Scientist: The target is a DUF1330 domain-containing protein from Pseudomonadota: MAAFFIVTTTVKDSEAYQTYVQSVGPTLVAFGGKALLRGKAVAALAGTMTHQMVGIIEFPDIDELNAWHASEAYQVLIPLRSRAADMTITSYVVPA

The starting minibinder is: DEDFIDELERKYSDEEFIGIAAIIIARFAIKERKGKLTEREKEFVEELKERIYEKADRIEEEQ

Predicted complex (target, then binder):
């Protein structure tokens, strides 16, 4: 069953963010993760907009997504992520 | 090798080092999923992790 996460982002430190983005890519590849979409918010059509940027990353299944998130390769990036940006990351499964 | 890791530390900021080291760790994770790491490779990954966590502590203190 395919899975994905949605990340919404407000950048705090542009240089740290560039480093984070460049570094996180290889960690995703290790677990079969692939970027589906990236975008910038235009308007809140309903509800409250928290962040201005959005990304969607697909994985083969929720087990691979969870393994990526728990991986040491990704976990070591979290302090850099916190310096770089405020992020909300939520995982989802594609229902059968 | 520790000499390689020492060189990275001299050349790069804490944030840059963490990013580079994470990429290296990810590549070894891929290799391990397809086979086994040598003992030398395991030791190298552990040394990278130790250096990363030292730098991560400094980054968290600065926030």
């Amino acid at each position: 069953m395919a899975a994905f996460f949605i990340v919404t982002t407000t950048v705090k430190d542009s240089e740290a963010y560039q480093t984070y983005v460049q570094s996180v890519g290889p960690t995703l590849v290790a677990f079969g993760g692939k970027a589906l979409l990236r975008g910038k918010a235009v308007a809140a059509l309903a509800g409250t907009m928290t962040h201005q940027m959005v990304g969607i990353i697909e994985f083969p299944d929720i087990d691979e997504l969870n393994a990526w998130h728990a991986s040491e390769a990704y976990q070591v990036l979290i302090p850099l992520r916190s310096r770089a940006a405020d992020m909300t990351i939520t995982s989802y499964v594609v229902p059968a | 090798d520790e000499d390689f890791i020492d060189e990275l530390e001299r050349k790069y900021s804490d944030e840059e080092f963490i990013g580079i080291a994470a990429i290296i760790i990810a590549r070894f994770a891929i290799k391990e999923r397809k086979g086994k790491l040598t003992e030398r490779e395991k030791e190298f990954v552990e040394e990278l992790k130790e250096r990363i966590y030292e730098k991560a502590d400094r980054i968290e203190e600065e926030q």

Colleague: All structures and outcomes here are computed predictions, untested by experiment.

Scientist: Does mutating the binder's isoleucine 25 to leucine weaken binding?

Colleague: It is predicted to strengthen it, in fact, and this design becomes the incumbent. Ile25 rests against the target's Ala73, while leucine also reaches Val76. Moving the side chain's branch outward seems to suit this hydrophobic patch.

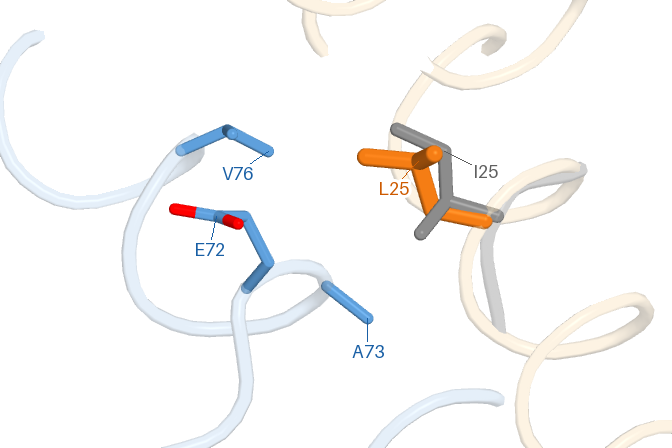
Isoleucine 25 to leucine near target Glu72, Ala73 and Val76, with the old side chain gray, the new orange and the target blue. Throughout, dashed lines are the polar contacts of just the one model drawn; only those that persist from model to model count as bonds in the text.

Scientist: Is glutamate 15 to aspartate, with isoleucine 18 to valine, harmful or helpful?

Colleague: Very helpful, the predictions say, so both stay. Asp15 keeps the contact with target Leu80 and the salt bridge to Arg83, although binder Glu62 loses its own bridge there. Ile18 leans on target Leu77, whereas valine only grazes Val76 and Leu77. Shorter side chains may seat the helix better, but neither mutation can be credited alone.

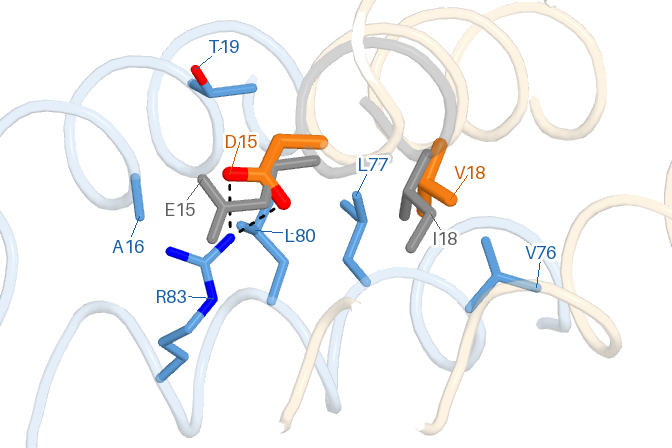
Glutamate 15 to aspartate and isoleucine 18 to valine, near target Leu77, Leu80 and Arg83.

Scientist: Are isoleucine 20 to lysine and alanine 22 to valine likely to make the binder stickier?

Colleague: No, it is predicted to be far less sticky. In the incumbent, Ile20 brushes target Ser23 and Ala22 sits against Leu77. The variant has no reliable placement, so crowding by valine is only a guess.

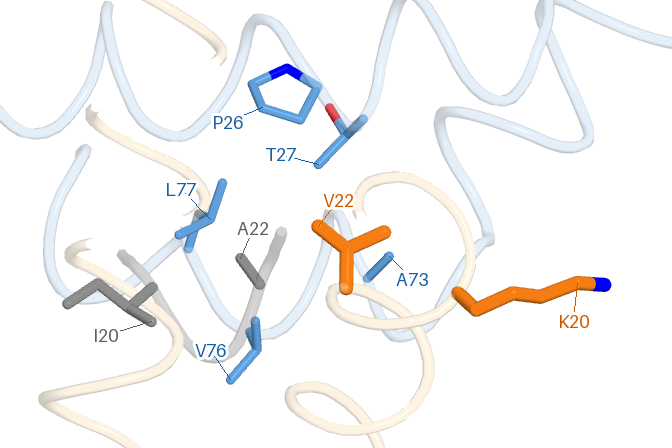
Isoleucine 20 to lysine and alanine 22 to valine, with target Pro26, Thr27 and Leu77.

Scientist: Do valine 18 to serine and glutamate 60 to arginine leave the target held more firmly?

Colleague: No, far less firmly, as modelled. Serine still skims target Val76 and Leu77, but arginine gives up glutamate's contacts with Pro79 and Ser82. Binder Gly19 and Ile23 also lose target Ser23, and binder Ile59 loses Pro79. A hydroxyl may suit that greasy patch poorly, though either mutation could be responsible.

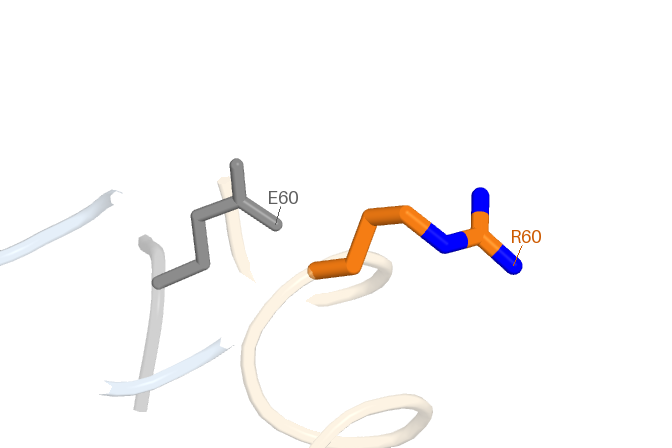
Glutamate 60 to arginine, with the old binder laid onto the new pose and no target residue close enough to draw.

Scientist: Is binding preserved, improved or reduced following glutamate 16 to lysine?

Colleague: Greatly reduced, by prediction, with no dependable bound arrangement. Glu16 only grazes target Thr19, so the contacts don't explain why reversing its charge costs so much.

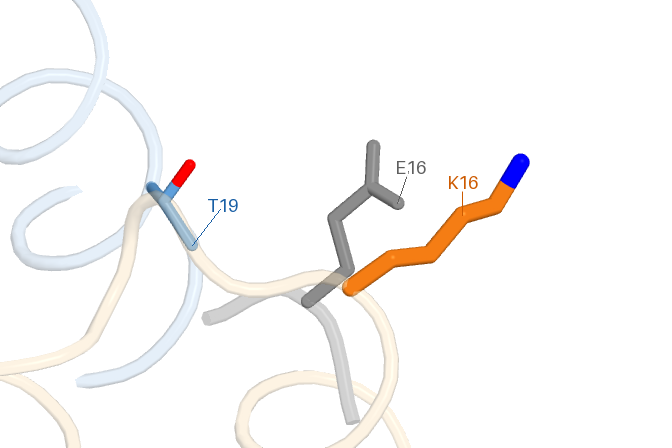
Glutamate 16 to lysine near target Thr19, with the variant laid onto the incumbent's pose.

Scientist: Do glutamate 16 to glutamine and alanine 22 to phenylalanine make a weaker binder?

Colleague: Yes, a far weaker one is predicted, and its position is uncertain. A ring may not fit where Ala22 meets target Leu77, but losing the charge at binder position 16 could also matter.

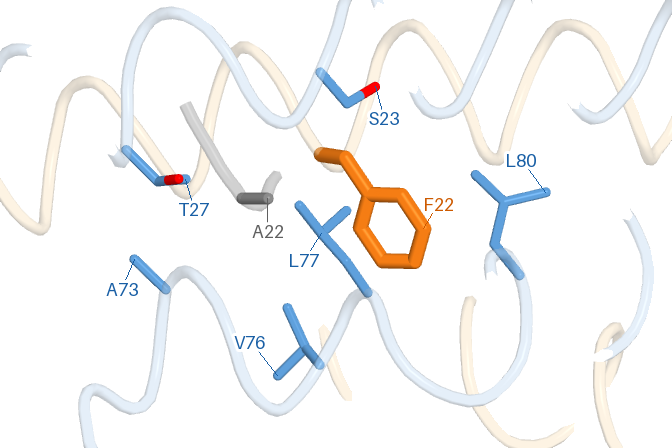
Alanine 22 to phenylalanine among target Ser23, Thr27, Val76 and Leu77.

Scientist: Does isoleucine 23 to threonine hurt or help?

Colleague: It hurts, according to the model. Isoleucine lies against target Ser23 and Pro26, and threonine keeps only Pro26. The hydrogen bonds from binder Gly19 to Ser23 and binder Tyr53 to target Glu72 disappear, although binder Arg33 gains one to the target's Ala30 backbone. A smaller, more polar side chain probably covers this spot less well.

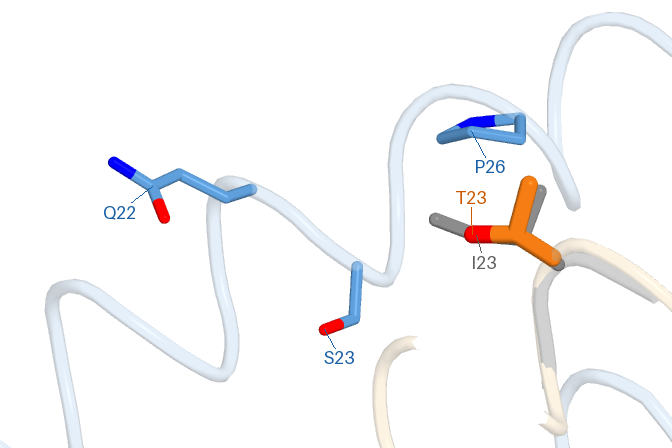
Isoleucine 23 to threonine beside target Gln22, Ser23 and Pro26.

Scientist: Would glycine 19 to tryptophan, with alanine 29 to isoleucine, make it stickier?

Colleague: No, it is expected to be much less sticky, and no convincing complex emerges. Gly19 hydrogen-bonds through its backbone to target Ser23, and Ala29 just reaches target Phe31. Such a close backbone approach may leave no room for tryptophan, though this round doesn't isolate it.

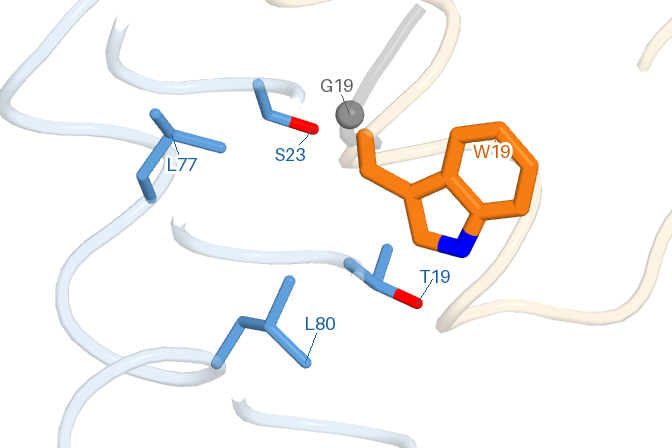
Glycine 19 to tryptophan among target Thr19, Ser23, Leu77 and Leu80.

Scientist: I'm curious whether isoleucine 23 to valine and leucine 25 to alanine give a firmer hold than the incumbent's.

Colleague: No, the computed hold is far looser. Valine retains target Ser23 and Pro26, while alanine keeps Ala73 but loses Val76. Both mutations trim hydrophobic surface, which may be the cost.

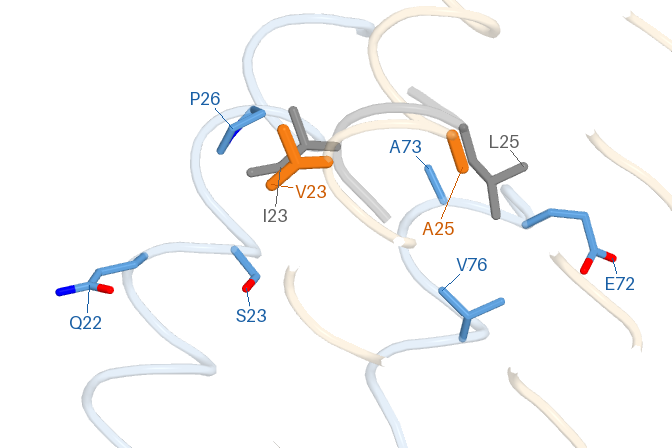
Isoleucine 23 to valine and leucine 25 to alanine, near target Ser23, Pro26, Ala73 and Val76.

Scientist: How does binding fare after isoleucine 52 to alanine and tyrosine 53 to phenylalanine?

Colleague: It improves in the prediction, and both join the incumbent. Ala52 mostly withdraws from target Val76. Phe53 gives up tyrosine's hydrogen bond to target Glu72 but lies against Glu72, Gln75 and Val76. Binder Val18 and Ala56 now meet Val76 as Leu25 leaves it, and Val18 also gains target Leu80. The benefit may come from this shared repacking.

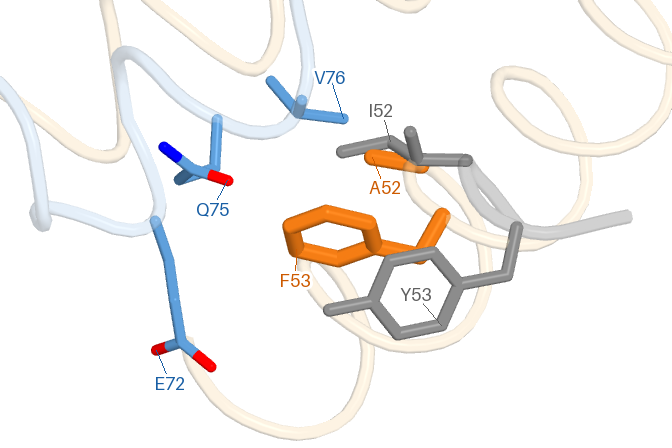
Isoleucine 52 to alanine and tyrosine 53 to phenylalanine, beside target Glu72, Gln75 and Val76.

Scientist: Does glutamate 60 to tyrosine make the binder weaker?

Colleague: Not weaker, just about equivalent as modelled, so the incumbent keeps Glu60. Either side chain rests on target Pro79, and the ring apparently adds little.

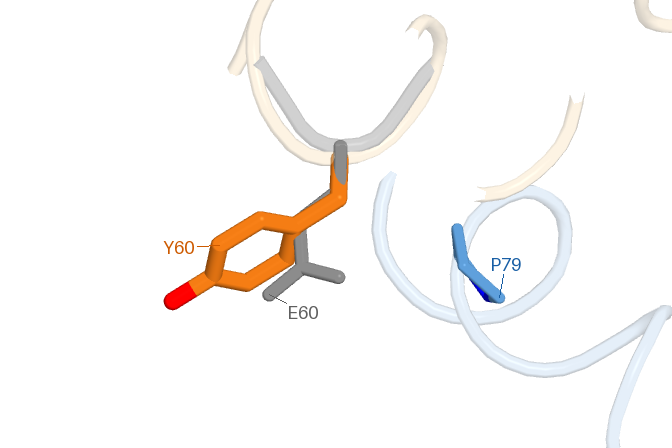
Glutamate 60 to tyrosine beside target Pro79.

Scientist: Is alanine 29 to valine, with glutamate 41 to aspartate, harmful or helpful?

Colleague: Helpful, by prediction, and both carry forward. Where alanine only brushes target Phe31, valine settles against Ala30 and Phe31. Binder position 41 has no lasting target contact before or after, so added hydrophobic packing is the likelier explanation, though it isn't isolated.

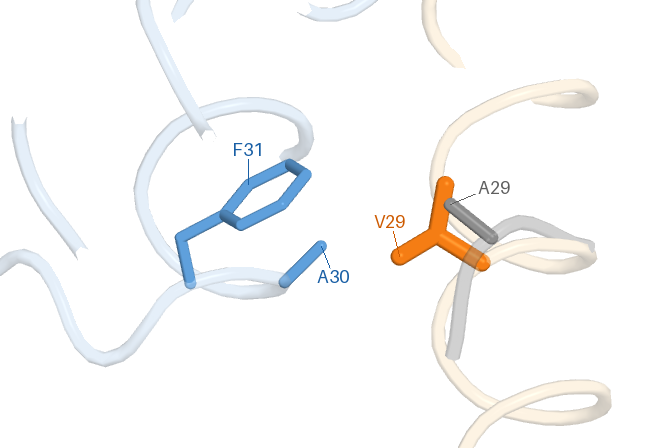
Alanine 29 to valine beside target Ala30 and Phe31.

Scientist: Are isoleucine 23 to methionine and alanine 56 to isoleucine likely to add stickiness?

Colleague: No, a large loss is predicted. Methionine keeps target Ser23 and Pro26, and Ile56 adds Val76 to alanine's contact with Pro79. However, binder Phe53 loses target Glu72 and Gln75, perhaps because nearby bulk displaces it.

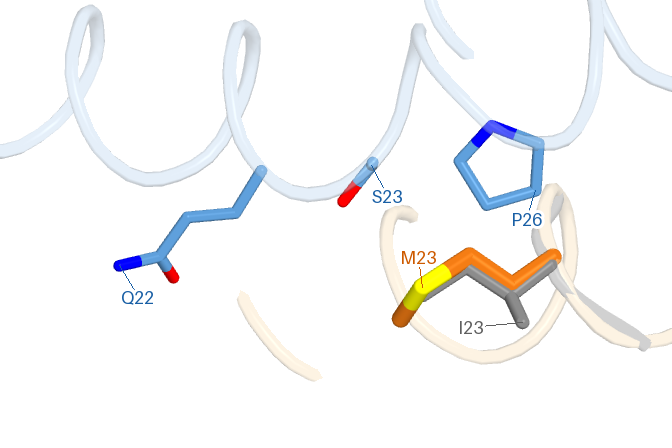
Isoleucine 23 to methionine beside target Gln22, Ser23 and Pro26.

Scientist: With alanine 22 to arginine and phenylalanine 53 to leucine, is the target bound more firmly?

Colleague: No, far less firmly in the model, which cannot place the binder reliably. Arginine brings bulk and charge to where alanine meets target Leu77, and leucine removes the ring lying against Glu72, Gln75 and Val76. Either could be damaging.

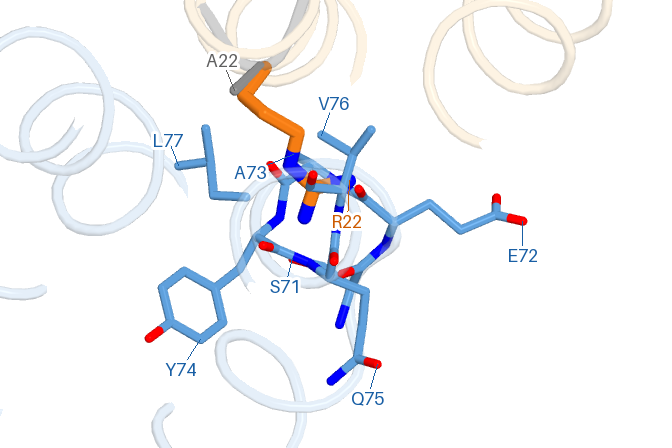
Alanine 22 to arginine near target Ala73, Val76 and Leu77, with the variant laid onto the incumbent's pose.

Scientist: Is binding preserved, improved or reduced following alanine 22 to leucine and isoleucine 23 to glutamate?

Colleague: Sharply reduced, as computed, with no trustworthy arrangement to inspect. Leucine may crowd target Leu77, while glutamate would put a charge where isoleucine covers Ser23 and Pro26.

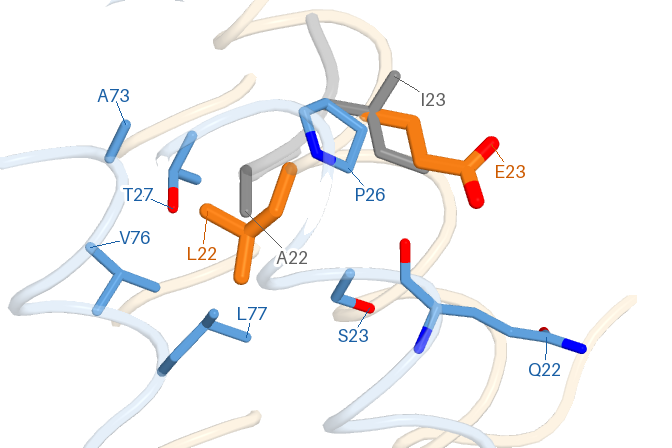
Alanine 22 to leucine and isoleucine 23 to glutamate, near target Ser23, Pro26 and Leu77.

Scientist: Might alanine 56 to valine, with glutamate 60 to tyrosine, weaken binding?

Colleague: Yes, weaker binding is predicted. Val56 keeps target Pro79 and gains Val76, but binder Val18 loses Val76, and Tyr60 only skims Pro79. Since the tyrosine alone was about neutral earlier, bulk at position 56 is the likelier cause.

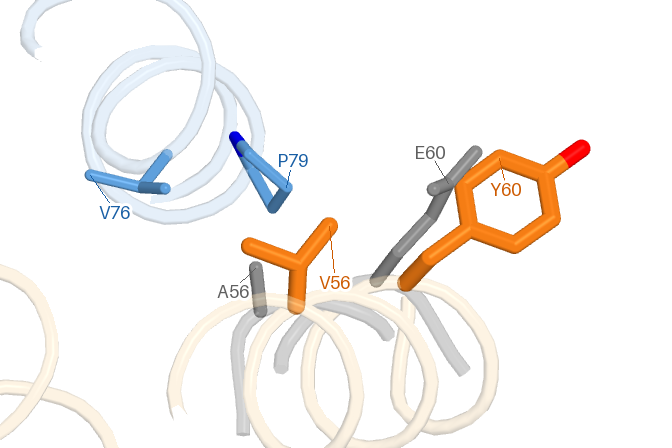
Alanine 56 to valine and glutamate 60 to tyrosine, beside target Val76 and Pro79.

Scientist: Do alanine 26 to leucine and phenylalanine 53 to aspartate harm or help?

Colleague: They do great harm, by prediction, leaving no credible complex. Ala26 nestles against target Pro26 and Thr27, where leucine may not fit. Aspartate would replace the binder's ring with a negative charge near target Glu72, possibly repelling it.

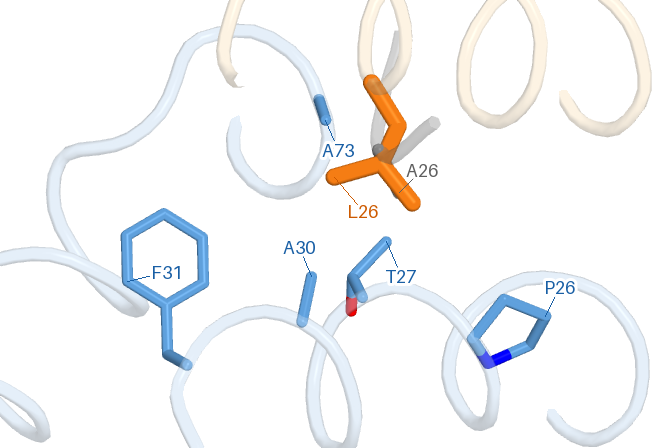
Alanine 26 to leucine among target Pro26, Thr27, Ala30 and Phe31.

Scientist: Which design comes out best overall?

Colleague: The incumbent carrying Asp15, Val18, Leu25, Val29, Asp41, Ala52 and Phe53, which is predicted to bind far better than the start: DEDFIDELERKYSDDEFVGIAAIILARFVIKERKGKLTERDKEFVEELKERAFEKADRIEEEQ

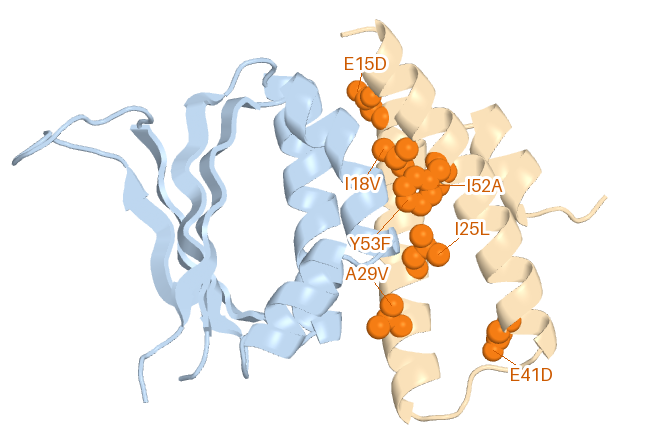
The final complex, with the target pale blue, the binder pale orange and side chains that differ from the start as orange spheres.

Scientist: What does this target want from a binder?

Colleague: The predictions favor closely fitted hydrophobic side chains on the binder's second and third helices. Val18 meets target Val76 and Leu80, Ile23 covers Ser23 and Pro26, Leu25 meets Ala73, Val29 meets Ala30 and Phe31, and Phe53 spans Glu72, Gln75 and Val76. Around them, binder Asp15, Arg33 and Lys49 form salt bridges with target Arg83, Glu64 and Glu72, respectively.

They also favor keeping the binder's Gly19, Ala22, Ala26 and Ala56 small, although every enlargement there comes paired with another mutation. They argue against lysine at 16, polar residues at 23, and trimming 23 and 25 together. An added contact seems worthwhile only when the rest of the interface still fits.